# Fitting a nanobody to a LytTR-type domain

How do you cover a protein surface that mixes hydrophobic side chains with lysine, arginine and glutamate? Burying the hydrophobic parts pays, but taking water away from a charge is costly unless it gets a partner. That was the problem for a 121-residue nanobody directed at an HTH LytTR-type domain-containing protein from Paenibacillaceae.

Target: MHQPVTRDRNNESEVIMMDMAEVLYIQTEDGAVVFHTSSGRVYPLVPSLSMYSKHIEALGFYKLDRTNLVNMRKLKDFDEKRGLVYFDETSSADRQSAIVAFMNIGKLKDLITSWIERNLK

Starting nanobody: QVQLVESGGGVVQPGRSLRLSCAASGFPVMFSDIGWYRQAPGKQRELVASIDYLDASTNYADSVKGRFTISRDNSKNTMYLQMNSLKPEDTAVYYCAKEAISFGDSPEYYWGQGTQVTVSS

Predicted complex (target, then binder):
Amino acid sequence: MHQPVTRDRNNESEVIMMDMAEVLYIQTEDGAVVFHTSSGRVYPLVPSLSMYSKHIEALGFYKLDRTNLVNMRKLKDFDEKRGLVYFDETSSADRQSAIVAFMNIGKLKDLITSWIERNLK
Amino acid sequence: QVQLVESGGGVVQPGRSLRLSCAASGFPVMFSDIGWYRQAPGKQRELVASIDYLDASTNYADSVKGRFTISRDNSKNTMYLQMNSLKPEDTAVYYCAKEAISFGDSPEYYWGQGTQVTVSS
């Protein structure tokens, strides 16, 4: 499924079609919906996902925190102590991460770990 | 494939209790926003009770607060609705539902087939 996005928070730049399967995570940032990709942030022209909920879920998105939807098929690593999941295997300080709600780490740990094991095969 | 199968409905006298069950497959109840809805003859389907999966908070319709309790058994992948102090006004087809992943807007839903509850003298 593709969605129209721009690289500009104000949607004043060129519209590109984003393959939602390549989105790493979706996050609310300062009241705006942001798609995080390997090449950076993109901003949907339609900032509501309600019409695509079943499709997004079928792609493997889960809430790990109230402010995100995380593409579990893209997970590569998990830092349980810091409550962060990562989308690449590098240990660089700049690797992209998404938050795991601290109160729910115990509940979500096995789910996260099982997805990572599947993804690394 | 997401499937929801309700059971436990029946005909009971006012003041009695029933427990509804919703057997789920194709998704983990533990990691899902789930709930019970009902539809009386000639009426619109309405929310009865729901559970937020991240914080386990519950929400109840005002008409059932204090009488109904939503719960789940994650080992059986099953959701329940305990209905106490039943009234004739509770007569309806009861549906269990799973919300598709969303950012808190009106999400899409997966529905069960429904189970009839009739409260009559």

All structures and outcomes here are computed predictions, untested by experiment. Numbering runs sequentially along each chain, without an antibody scheme.

## CDR2 and CDR3 contacts

The first mutant, Asp52→Leu, replaced a CDR2 residue that formed a salt bridge with the target's Arg66. It was predicted to bind less favorably than the starting design and was set aside. Its pose was uncertain, but leucine cannot pair with a charge, so losing the bridge was the likely cost.

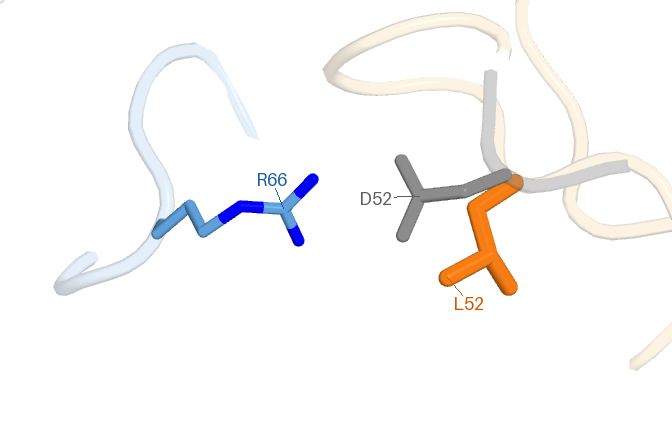
Asp52→Leu overlaid on the earlier pose, with the old side chain gray, the new one orange and target Arg66 blue. Dashes in these pictures mark polar contacts in a single prediction; the description keeps to bonds found in a majority of the models.

Next came Phe103→Tyr with Tyr110→Gln, both in CDR3. Phe103 lay against target Ile26, Gln27, Leu49, Thr67, Asn68 and Leu69, while Tyr110 rested on target Lys54 and hydrogen-bonded to Glu57. This form was predicted to perform far worse than the start, and it could not be placed reliably. A hydroxyl in a largely hydrophobic patch, the loss of a ring at 110, or both may have been responsible.

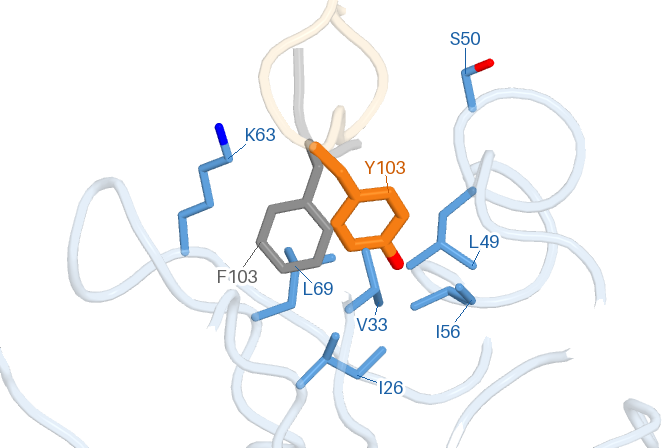
Phe103→Tyr with target residues including Ile26, Val33, Leu49 and Leu69.

Phe103→Tyr was also paired with Ser106→Tyr, at a serine that only grazed target Ser50. Together they were expected to make a looser binder than the start. No dependable pose emerged. The shared Tyr103 cast suspicion on its hydroxyl, though it was never tried alone.

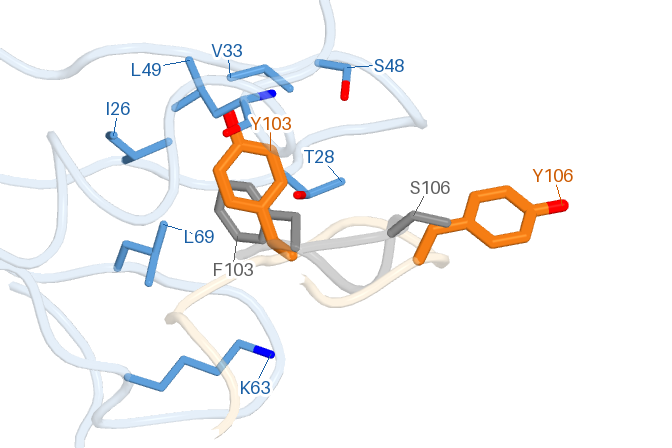
Phe103→Tyr and Ser106→Tyr with target residues including Ile26, Ser48, Leu49 and Leu69.

Leu54→Thr and Glu108→Gln altered both loops. Leu54 lay along target Lys63 and Arg66, with backbone hydrogen bonds to Asn104 and Lys107. The binder's Glu108 touched target Ser53 and Lys54 and hydrogen-bonded to their backbone. Predicted affinity went down relative to the start. The geometry was unresolved, so reduced packing by the shorter threonine was only one possible cause.

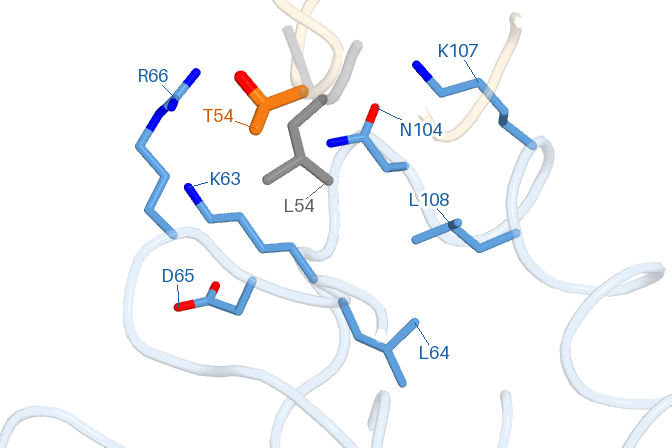
Leu54→Thr overlaid on the earlier pose, with target residues including Lys63, Arg66, Asn104 and Lys107.

Ala100→Val came with Phe103→Leu, enlarging a residue that sat on target Ser53 and Lys54 and shrinking the one in the hydrophobic patch. The modelled interaction was favored, and this became the best design so far.

Val100 additionally reached target Glu57, while Leu103 kept all of phenylalanine's partners. Between them, Ile101 moved its backbone hydrogen bond from target Ser53 to Glu57 and picked up target Phe61. The binder's Glu108 loosened its hold on target Lys54. The loop probably seated better overall, though neither substitution can take sole credit.

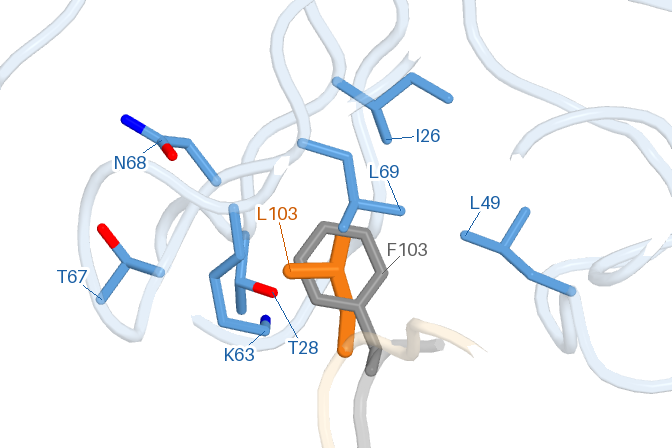
Phe103→Leu with target residues including Ile26, Leu49, Asn68 and Leu69.

On that new background, Tyr109→Asp and Tyr110→Glu replaced two rings near target Lys54, the first barely reaching it and the second resting on it. The mutant was predicted to bind far less favorably than the best design so far, with no trustworthy pose. A nearby lysine does not guarantee that acids will fit: lost packing or repulsion from target Glu57 may have outweighed any attraction.

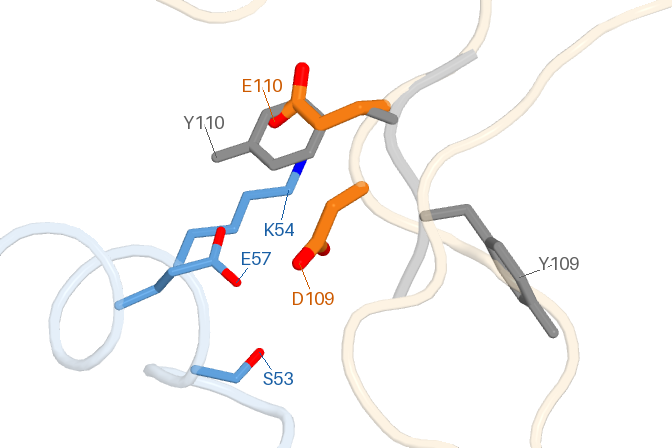
Tyr109→Asp and Tyr110→Glu overlaid on the earlier pose, with target Ser53, Lys54 and Glu57.

## The CDR1 ring and side chains across the loops

Phe31→Tyr added a hydroxyl to a CDR1 ring that touched Lys107, Leu108 and Leu111 on a target helix. It was predicted to outperform the best design so far and was carried forward. Tyr31 contacted target Tyr62, Leu108 and Leu111 and hydrogen-bonded to the backbone of Lys107. It probably helped by keeping the ring's packing while adding a polar group that had a partner.

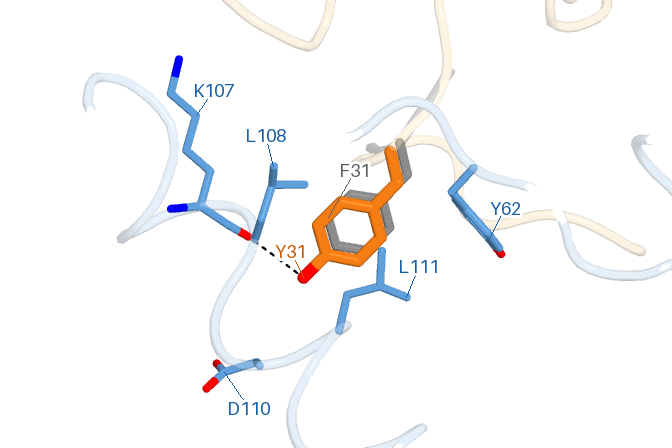
Phe31→Tyr with target Tyr62, Lys107, Leu108, Asp110 and Leu111.

Leu54→Glu put an acid where leucine lay against target Lys63 and Arg66 and made a backbone hydrogen bond to Asn104. The expected result was a far looser binder. Glu54 formed no salt bridge, only a backbone hydrogen bond to target Lys107, and the binder's Asp52 and Asp55 both lost their bridges to Arg66. A few added CDR3 contacts did not compensate. Removing hydrophobic packing and crowding another acid between the aspartates plausibly disrupted CDR2.

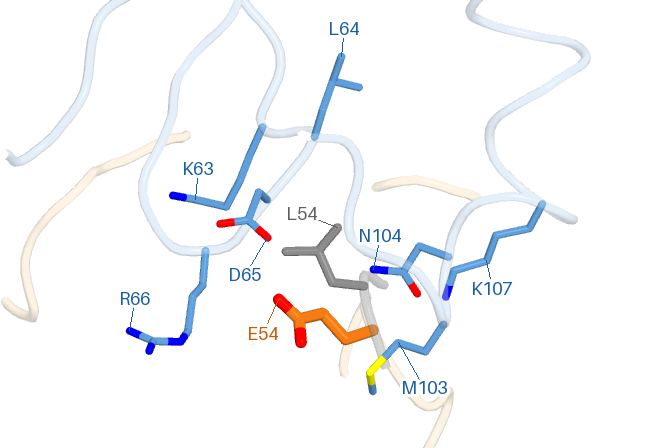
Leu54→Glu with target residues including Lys63, Asp65, Arg66 and Lys107.

Glu108→Asp shortened a side chain that by then only skimmed target Ser50, Ser53 and Lys54. Computed affinity stayed about level, and Glu108 was retained. Asp108 did form a salt bridge with target Lys54, but an ion pair at the rim may barely repay the water it displaces.

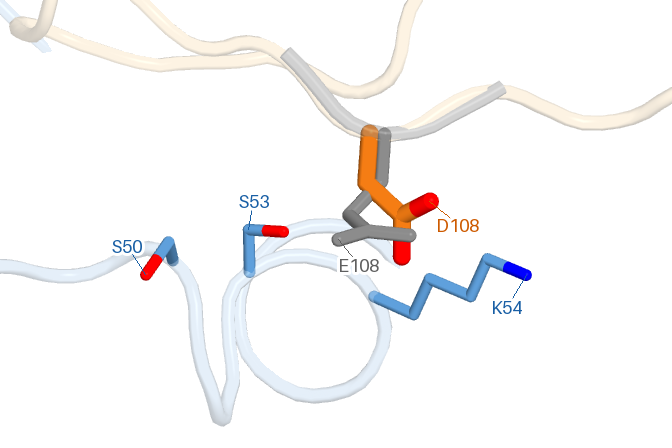
Glu108→Asp with target Ser50, Ser53 and Lys54.

Asp55→Gly and Ser102→Arg changed a salt-bridge partner of target Arg66 and a residue whose backbone hydrogen-bonded to target Lys63. Interaction was predicted to be strongly disfavored compared with the best design so far. No clear pose was available to separate the possibilities: a missing bridge, a floppier CDR2, or a bulky positive charge near a target lysine.

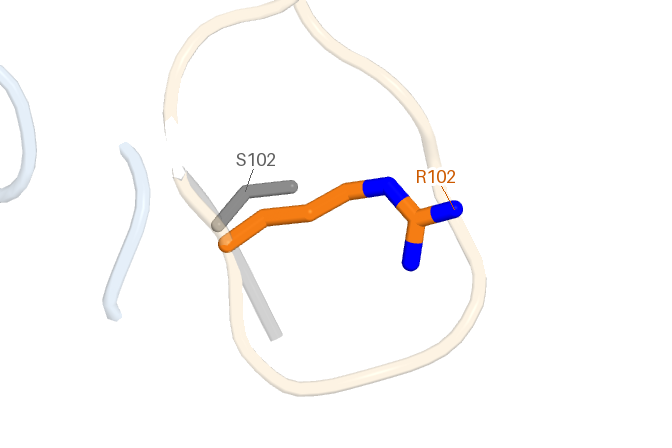
Ser102→Arg in close-up, with no target residue near enough to draw.

Tyr31→Asp was combined with Ile101→Leu. Tyr31 lay against the target helix and Tyr62, while Ile101 touched target Glu57, Phe61 and Leu69. The mutant's computed binding was far less favorable than that of the best design so far, and its placement was uncertain. Exchanging a packed ring for a small acid was the more drastic change, although the altered branching at 101 could also have mattered.

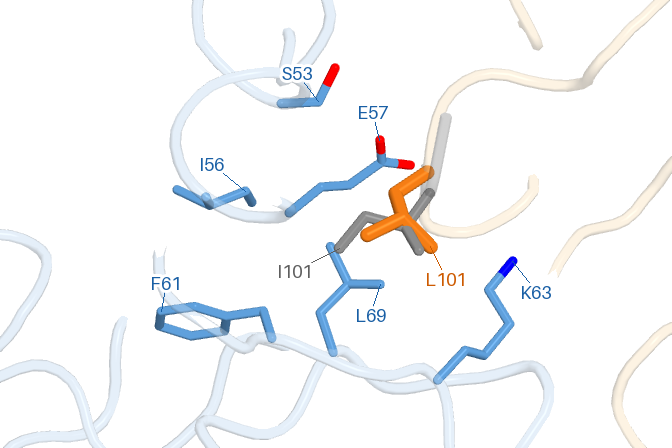
Ile101→Leu with target residues including Ile56, Glu57, Phe61 and Leu69.

## Around the target's Lys107 and Tyr62

Met30→Leu and Ala56→Asp changed two residues that each just brushed target Lys107. This form was predicted to perform better and became the best design so far.

Leu30 settled against that lysine and made a backbone hydrogen bond to it. Asp56 formed a salt bridge with the same lysine and a hydrogen bond with target Asn104. Elsewhere, the binder's Asp33 gained a bridge to target Lys63, while Ser102 lost its bond to Lys63 and Tyr31 lost contact with target Leu108. Engaging both the hydrocarbon stem and the charged tip of Lys107 was a plausible benefit, but the substitutions were not tried separately.

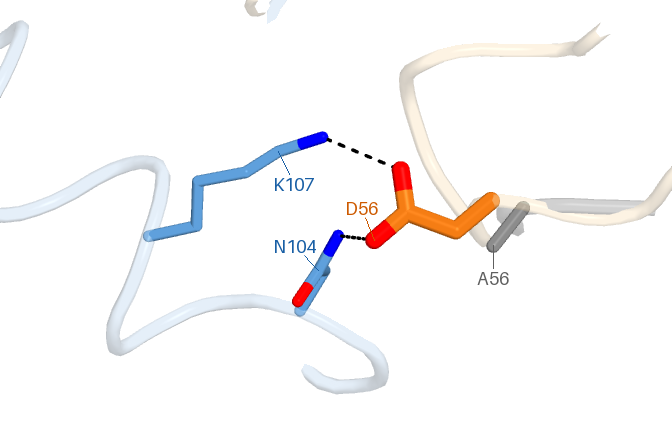
Ala56→Asp with target Asn104 and Lys107.

Pro28→Phe and Leu54→Trp introduced two aromatics. Pro28 hardly reached target Tyr62, whereas Leu54 now contacted the target's Lys63 to Arg66 stretch and Leu108. The predicted effect was looser binding than the best design so far. Phe28 remained marginal. Trp54 extended to target Ala101 and Asn104, but the bridges from binder Asp33 to Lys63 and from binder Asp52 to Arg66 disappeared. The larger ring may have gained its packing at the expense of its neighbors.

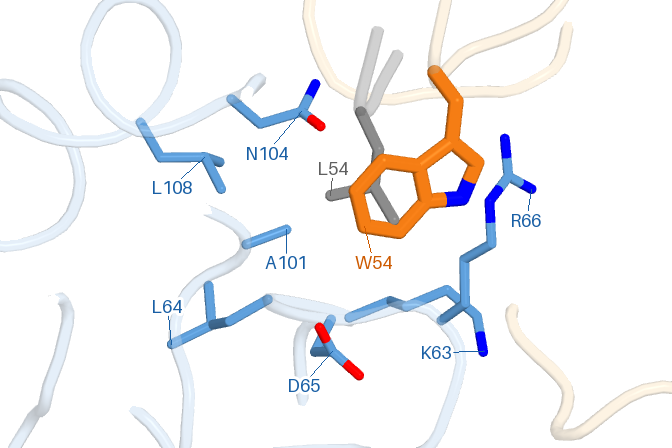
Leu54→Trp with target residues including Lys63, Arg66, Ala101 and Asn104.

Pro28→Ser changed the same proline, at the edge of target Tyr62, on its own. Predicted affinity was essentially flat, and proline stayed. Ser28 had no lasting contact, and the binder's Tyr31 lost its hydrogen bond while Tyr53 and Leu103 gained packing. Position 28 seemed to contribute little directly.

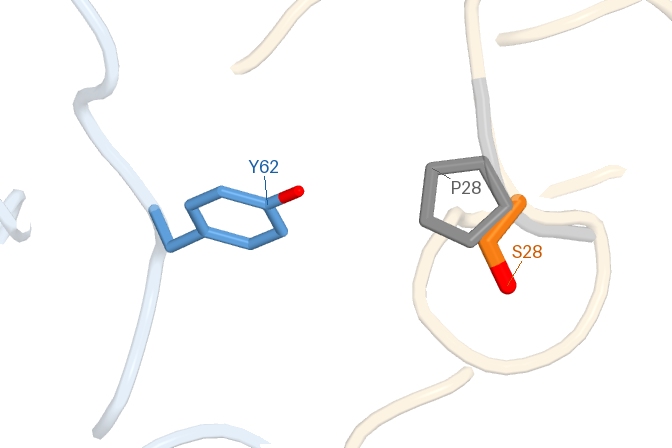
Pro28→Ser with target Tyr62.

## Salt bridges to the target's Glu57, Lys63 and Arg66

Lys98→Tyr replaced the CDR3 lysine paired with target Glu57. The modelled interaction was strongly disfavored relative to the best design so far. Tyr98 still touched and hydrogen-bonded to Glu57, which suggested that a neutral contact could not stand in for the charge. Weakened target contacts at the binder's Tyr31 and Asp33 may have added to the cost.

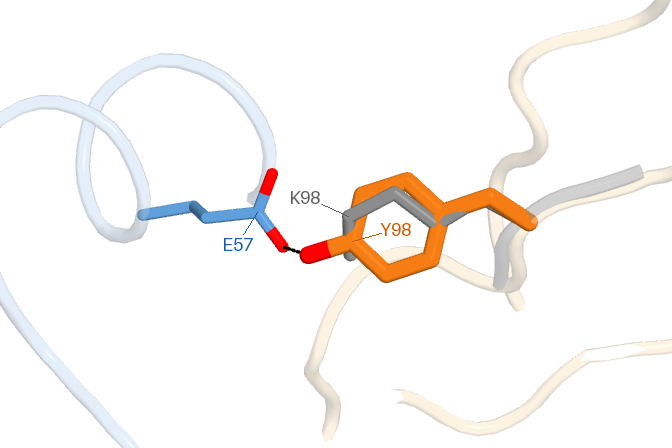
Lys98→Tyr with target Glu57.

Asp33→Asn neutralized the CDR1 partner of target Lys63. The mutant was predicted to bind about as favorably as the best design so far, and it was not adopted. Asn33 made no persistent contact, but the binder's Ser102 regained its backbone hydrogen bond to Lys63, and Tyr53 and Leu103 added packing. Either that bridge was worth little or these gains offset its loss.

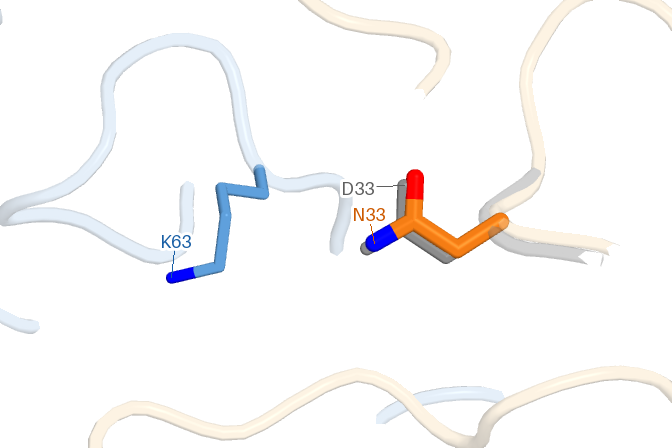
Asp33→Asn with target Lys63.

Asp55→Trp was paired with Lys98→Asn. Asp55 bridged to target Arg66 and touched Met103, while Lys98 bridged to target Glu57. This form was predicted to perform far worse than the best design so far and gave no reliable pose. Removing salt bridges from two loops at once was the likely reason, perhaps compounded by tryptophan's bulk.

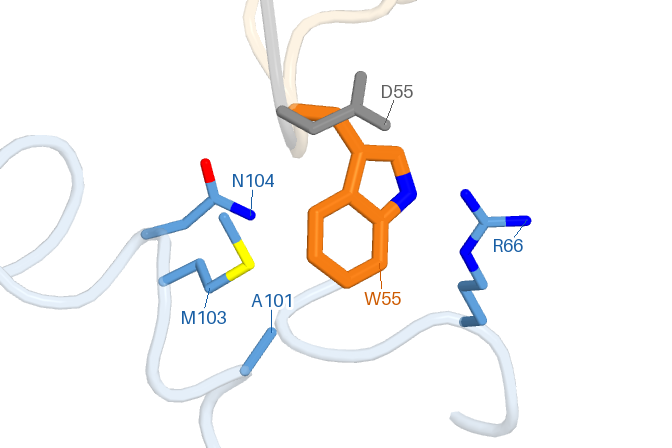
Asp55→Trp with target Arg66, Ala101, Met103 and Asn104.

## The whole interface

The best design overall carried Met30→Leu, Phe31→Tyr, Ala56→Asp, Ala100→Val and Phe103→Leu. It had a confidently modelled interface and was predicted to bind far better than the start.

Final nanobody: QVQLVESGGGVVQPGRSLRLSCAASGFPVLYSDIGWYRQAPGKQRELVASIDYLDDSTNYADSVKGRFTISRDNSKNTMYLQMNSLKPEDTAVYYCAKEVISLGDSPEYYWGQGTQVTVSS

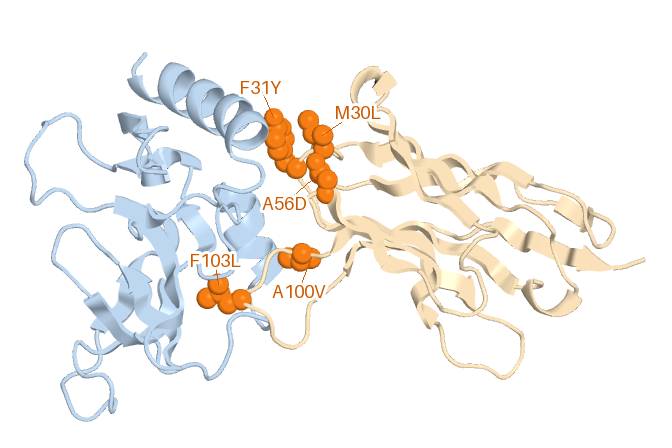
The final complex, with the target pale blue, the binder pale orange and side chains that differ from the start as orange spheres.

For this target, the predictions favor an acidic CDR2 around a medium-sized hydrophobic residue. Binder Asp52 and Asp55 pair with target Arg66, Asp56 pairs with target Lys107, and Leu54 packs along the target's Lys63 to Arg66 loop. In CDR1 they favor Tyr31, which both packs on the target helix and hydrogen-bonds to it, with Leu30 alongside. In CDR3 they favor a positive Lys98 opposite target Glu57, aliphatic side chains at 100, 101 and 103, and probably a ring at 110. The evidence for binder positions 30, 55, 56, 100, 101, 103 and 110 comes only from paired substitutions.

The predictions argue against removing the charges that face target Arg66 and Glu57, and against an acid at binder position 54. More tentatively, they disfavor threonine or tryptophan at 54, tyrosine at 103, and acids at 31, 109 and 110. Modest changes at binder positions 28, 33 and 108 made little difference, even when a salt bridge came or went.